Designing a minibinder for a phage tail assembly protein

The starting design is a helical minibinder of 91 residues, with no reliably predicted position on its target, a phage tail assembly protein from Rhodobacterales (possibly just one domain of it). Every structure and outcome here is computed, and none is measured.

Target: MTRLIQPIHRGETVIAEVAVRKPDTGAMRGLKLTDVLQMDVNSMVRLLPRVTEPALMPSEVEALELPDLLALSSEVVGFFMTAEQIRQERATLQ

Starting design: MSEEELRAIERRAEVELRRAAKFADKSAMEVEDDEEFDEWFEENFEILKNSAINFLRVVYRFSEEELEFAREFLERKREENREKFRWLLSQ

The predicted pose of the binder on its target:
């Protein structure tokens, strides 16, 4: 669970904590992994609604405070960046 | 930690600070004078630093020792980064 610095208000409902789950193939539909790994904002606006619990609306993602957007996006990248590094056999000394 | 390992941590921390700053860039583009810039910097540097540290923890799985070193390094570079951004914005 990631606690939002600025909770999201849906009328009387307040969302103060958001869980991010590992994206599956369906969640990545229409998205490029390279854009997600670069934390492209348009990609995050489309992806975060698919992988957050409670599911965030795209407009809510666009309105997130900077630290909240960065925290949720980092959780997403963490699921992919490690797997991508293993697959690519990159030298770590550069 | 060896000197080579410490330099690698420093480089990665600076990269991740720059990545976090990418998200703040649109608000920085509206800064018109030095006082407004300093206010922006004071409001955002700690946020950017904490974001970079969180990225190192979550994505690169840095140990607590490495994170502590990175945090101290970025704080030591606070004024250097302030002047670097100030200079670049004056271009």
């Amino acid at each position: 669970m990631t606690r939002l610095i600025q909770p999201i208000h849906r009328g009387e409902t307040v969302i103060a904590e958001v869980a991010v789950r590992k994206p599956d193939t369906g969640a990545m539909r229409g998205l490029k992994l390279t854009d997600v790994l670069q934390m492209d904002v348009n990609s995050m606006v489309r992806l975060l609604p698919r992988v957050t619990e409670p599911a965030l609306m795209p407009s809510e993602v666009e309105a997130l405070e900077l630290p909240d957007l960065l925290a949720l996006s980092s959780e997403v990248v963490g699921f992919f960046m490690t797997a991508e590094q293993i697959r690519q056999e990159r030298a770590t000394l550069q | 930690m060896s000197e080579e390992e410490l330099r690698a941590i420093e480089r990665r921390a600076e990269v991740e600070l720059r990545r976090a700053a990418k998200f703040a860039d649109k608000s920085a583009m509206e800064v018109e004078d030095d006082e407004e810039f300093d206010e922006w910097f004071e409001e955002n540097f700690e946020i950017l630093k904490n974001s970079a540290i969180n990225f190192l923890r979550v994505v690169y799985r840095f140990s607590e020792e490495e994170l502590e070193f990175a945090r101290e390094f970025l704080e030591r570079k606070r004024e250097e980064n302030r002047e670097k951004f100030r200079w670049l914005l004056s271009q």

Edits always name binder residues. Each mutant is built on and compared with the working design, the best so far.

1. What follows from F55M and V59E, at two helix 2 positions with no established contacts? Prediction: affinity decreases. Placement stays uncertain, so contacts cannot explain the loss.

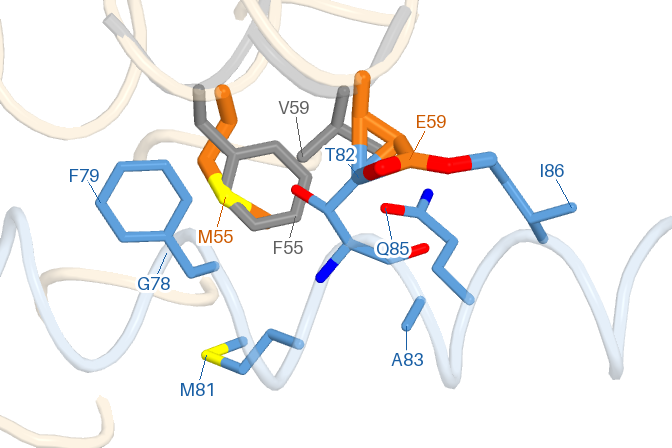
F55M and V59E near target G78, M81 and I86, with the old binder laid onto the new pose (old side chains gray, new ones orange, target residues blue). In every panel, a dashed line is a polar contact in that particular model; the text follows the consensus of the predictions, so the two can differ.

2. Y60L removes a ring from helix 2, and R61Y adds one to the next loop. Neither old residue has a known partner. How does the mutant compare? Prediction: it is inferior by the score, with no dependable binding mode to show why.

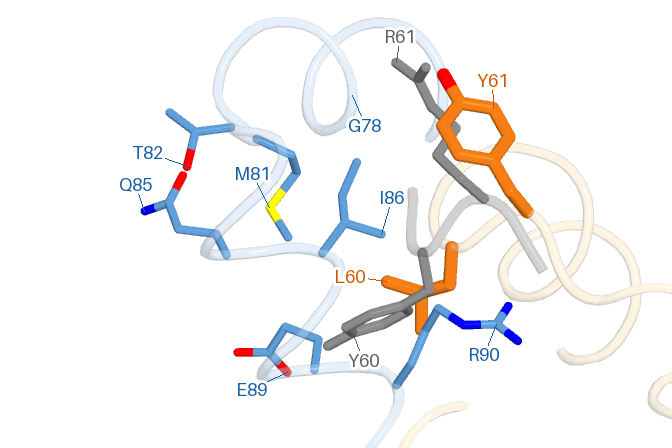
Y60L and R61Y near target M81, I86 and R90.

3. What about A20V in helix 1 and S51M in helix 2, which enlarge two small residues with no assigned contacts? Prediction: the pair is expected to reduce affinity. The added nonpolar bulk does not settle the binder.

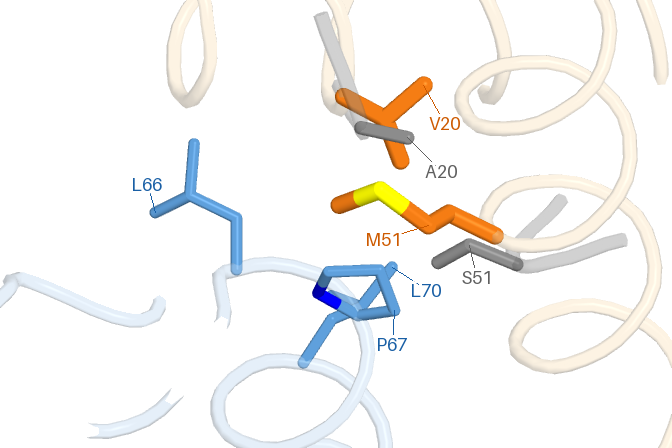
A20V and S51M near target L66, P67 and L70.

4. S51V, F55S and V59N rearrange the polarity of helix 2, whose contacts are still undefined. What happens? Prediction: affinity falls and placement remains unresolved. Losing two hydrophobic side chains may outweigh gaining one.

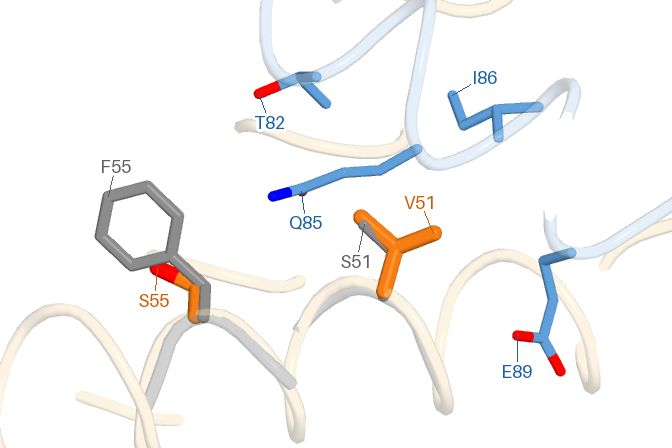
S51V and F55S with target T82, I86 and E89, the old binder laid onto the new pose.

5. How do L48Y and N54D fare, bringing a ring and a negative charge to helix 2 sites without known partners? Prediction: the mutant is inferior by the score, and no trustworthy interface emerges to explain it.

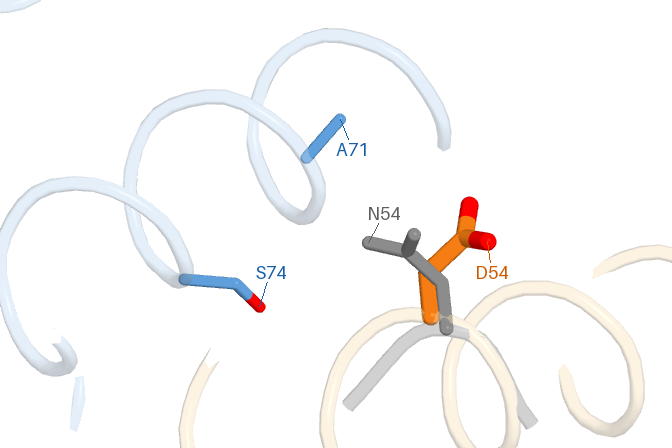
N54D near target A71 and S74.

6. N54I, F55I and Y60L put branched hydrocarbons at three helix 2 positions, again without established contacts. What results? Prediction: affinity decreases and the binder stays unplaced. The starting sequence remains the working design.

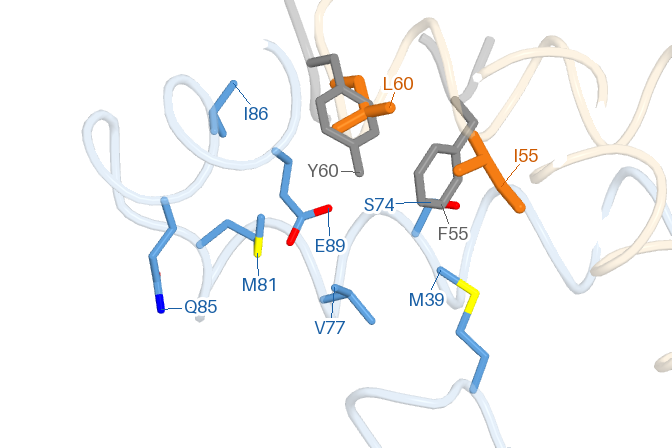
F55I and Y60L near target M39, V77, M81 and I86.

7. F23M in helix 1, F62Y in a loop and F69Y in helix 3 replace three phenylalanines with no defined partners. What is the effect? Prediction: affinity increases, and this becomes the working design. The binder now sits in a definite place. M23 nestles among target M39, V41, L69, L70 and S73, Y62 lies against target R90, and Y69 makes no lasting contact. Flexible methionine may fit that largely hydrophobic patch better than a rigid ring, though the three edits share the credit.

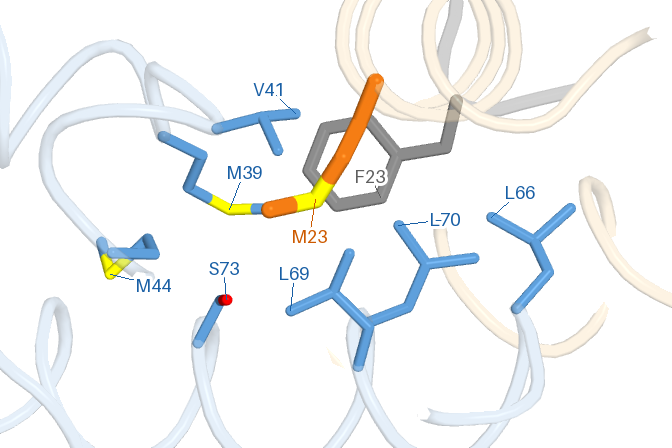
F23M among target M39, V41, L69, L70 and S73.

8. Binder L48 grazes target L66 and L70, while binder E66 forms a salt bridge with target R90. What do L48M and E66R do? Prediction: they are expected to reduce affinity. Placement becomes uncertain, plausibly because arginine repels the target's R90 where glutamate attracted it.

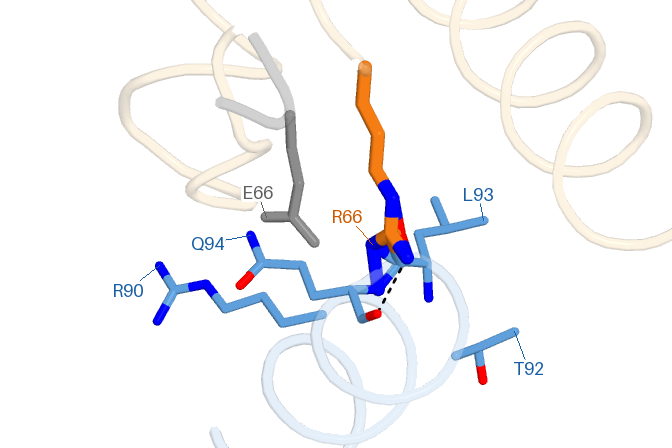
E66R near target R90, T92 and L93.

9. Binder R11 brushes target Q94, I47 rests on target L66 and P67, and V59 meets target V77, G78 and M81. How do R11H, I47F and V59H compare? Prediction: the mutant is far inferior by the score and has no reliable position. Rings at 47 and 59 may disrupt close packing.

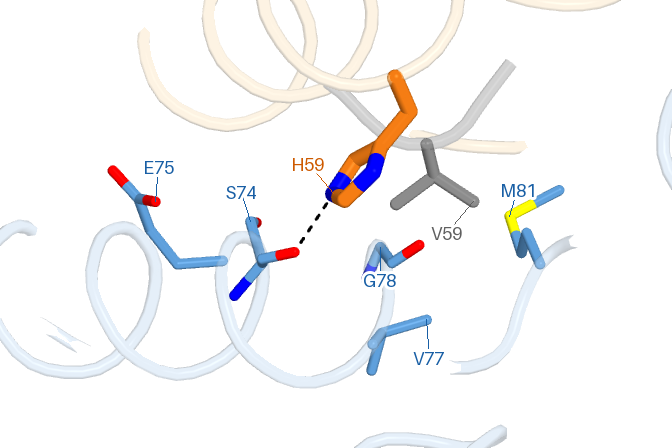
V59H near target V77, G78 and M81.

10. Consider E5D, A8Q and V59I. Binder E5 has no regular partner, A8 skims target R90 and L93, and V59 sits against target V77, G78 and M81. What changes? Prediction: affinity drops sharply, and the binding mode becomes doubtful. Extra bulk at 8 or 59 could crowd the target.

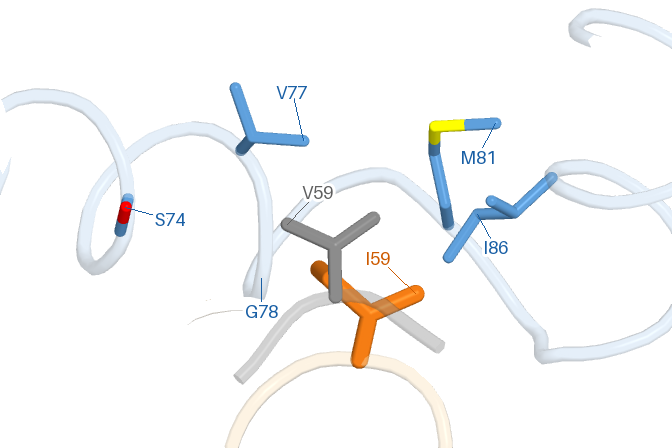
V59I near target V77, G78 and M81.

11. M23F returns phenylalanine to the patch around target M39 and L70, and V59F puts another where valine touches target V77, G78 and M81. With what result? Prediction: a large decrease in affinity. The binder loses its defined position, perhaps because one or both rings fit poorly.

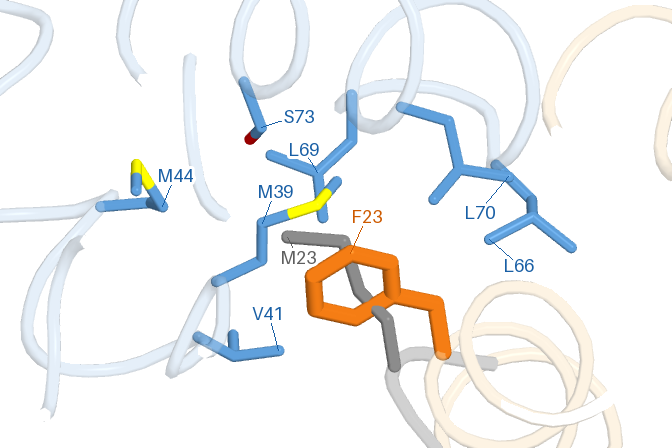
M23F among target M39, V41, L69 and L70.

12. Binder R19 hydrogen-bonds to the backbone of target L37 and leans on Q38 and M39, while M23 occupies the neighboring patch. What follows from R19W and M23V? Prediction: the mutant is inferior by the score, with uncertain placement. Tryptophan may not reproduce arginine's hydrogen bond, and valine may lack methionine's reach.

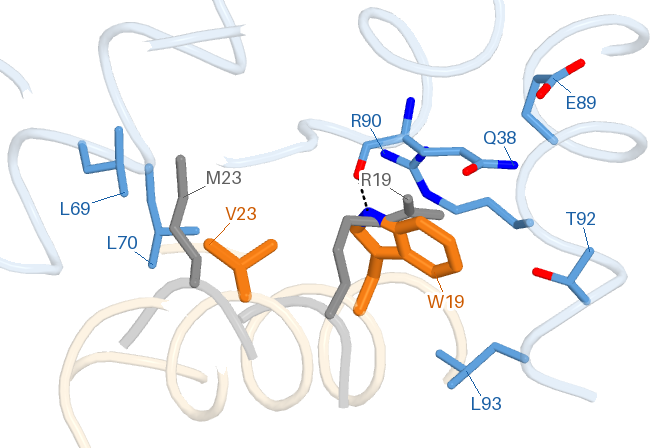
R19W and M23V with target Q38, L69, L70 and R90.

13. Binder M23 contacts the patch around target V41, R61 rests on target I86, and Y62 on target R90. How do M23E, R61K and Y62H fare? Prediction: they are expected to reduce affinity greatly. No dependable interface remains; a charge in the hydrophobic patch is a likely contributor.

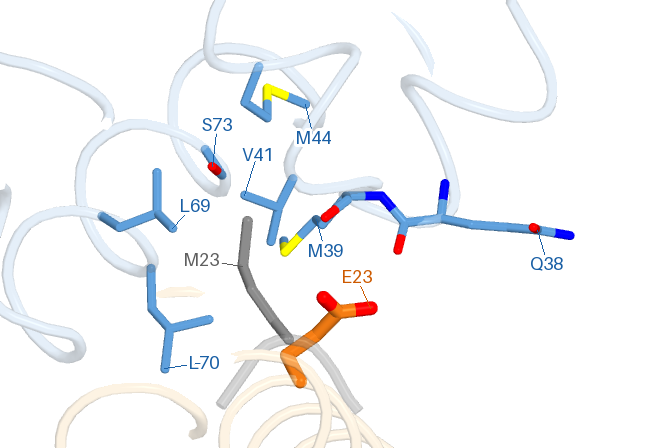
M23E near target M39, V41, L69 and L70.

14. Binder S27 has no consistent contact, S51 touches target L70, and R61 touches target I86. What do S27T, S51D and R61F bring? Prediction: affinity decreases steeply, and placement is again unclear. Aspartate may be costly to bury against leucine, though the other edits could also matter.

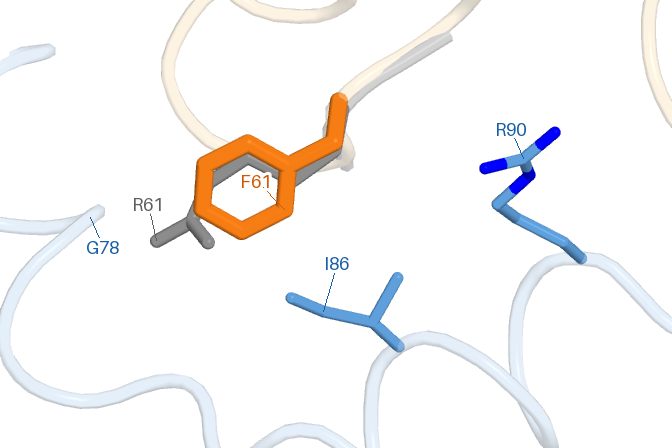
R61F near target G78, I86 and R90, with the mutant laid onto the earlier design's pose.

15. Binder N54 only just reaches target A71 and S74, and K77 in helix 3 has no stable partner. What happens with N54Y and K77N? Prediction: the mutant is superior by the score and becomes the working design. Y54 lies across target A71, S74 and E75 and hydrogen-bonds to E75, while binder V58 loses its contact with E75. N77 stays clear of the target, so the gain probably comes from tyrosine, whose ring and hydroxyl suit this partly polar surface.

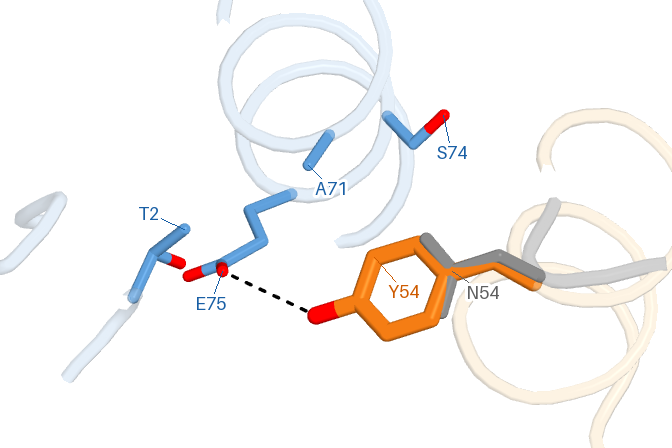
N54Y near target A71, S74 and E75.

16. S51T adds a methyl group where serine meets target L70, and Y62F removes the hydroxyl from the ring against target R90. What is their effect? Prediction: affinity decreases greatly, leaving no reliable placement. Position 51 may have little spare room, or the hydroxyl may matter; the pairing cannot separate these.

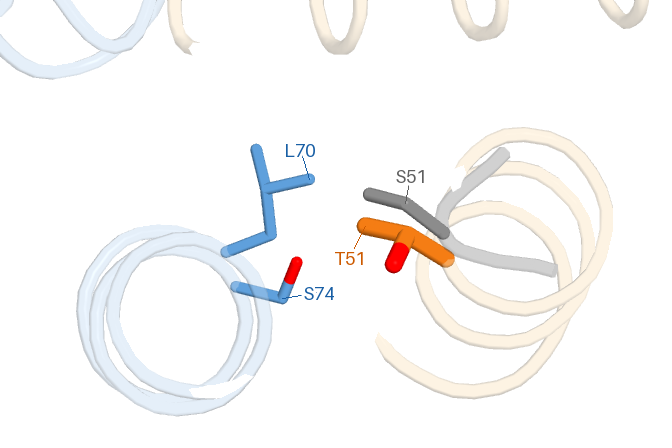
S51T near target L70 and S74.

17. Binder R12 forms a salt bridge with target E89 and touches L93, while R57 makes no persistent contact. How do R12L and R57K compare? Prediction: they are expected to enhance affinity, and both are carried forward. L12 rests on target R90, and K57 remains unengaged. Binder R11 gains a hydrogen bond to the backbone of target T92, E4 reaches target L93, and A20 meets target L70, while M23 leaves target S73. A small resettling of helix 1 may more than repay the lost salt bridge.

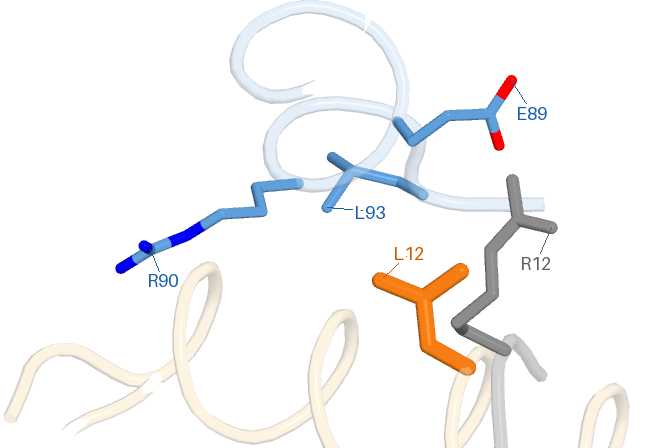
R12L near target E89, R90 and L93.

18. Binder A8 lightly touches target R90 and T92, and S27 has no regular partner. What do A8G and S27L do? Prediction: affinity increases, and the working design takes both. L27 packs against target V41, L66 and L69, G8 grazes target R90, T92 and L93, and binder R11 gains a salt bridge with target E89. Leucine probably extends the hydrophobic contact beside M23, though glycine may contribute.

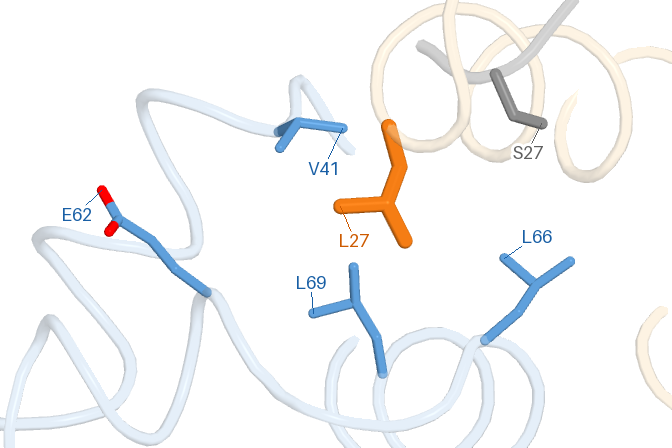
S27L near target V41, L66 and L69, with the old binder laid onto the new pose.

Mutant 18 is the best overall, far superior to the start by the score and with a confidently predicted interface. It carries A8G, R12L, F23M, S27L, N54Y, R57K, F62Y, F69Y and K77N.

Final design: MSEEELRGIERLAEVELRRAAKMADKLAMEVEDDEEFDEWFEENFEILKNSAIYFLKVVYRYSEEELEYAREFLERNREENREKFRWLLSQ

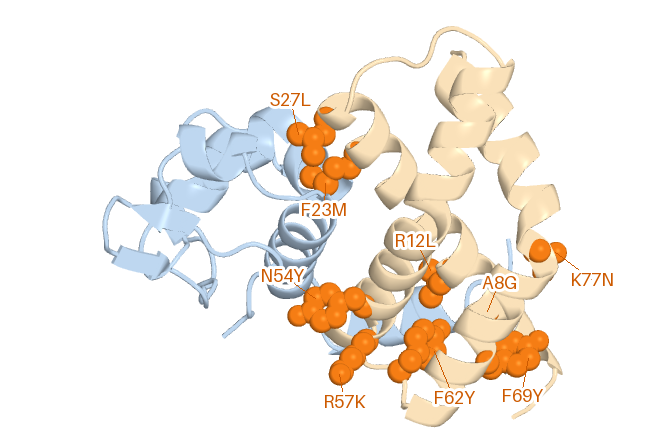
The final complex, with the target pale blue, the binder pale orange and side chains that differ from the start as orange spheres.

The predictions favor nonpolar coverage of the target's M39, V41, L66, L69 and L70: flexible methionine at binder position 23 and leucine at 27, flanked by A20, A24, I47 and a small S51. Along helix 2, they favor tyrosine at 54 for target E75, with F55, V58 and a compact V59 covering target S74, V77, G78 and M81. Binder Y60, R61, Y62 and L12 pack around target I86 and R90.

Polar partners complete the modelled interface. Binder R11 pairs with target E89, K26 with target D40, and E66 with target R90, while R19 hydrogen-bonds to the backbone of target L37.

The predictions disfavor mutants that replace M23 with a ring, a shorter side chain or an acid, enlarge or charge 51 or 59, or put a positive charge at 66. Because every mutant combines edits, these preferences for individual positions remain inferences.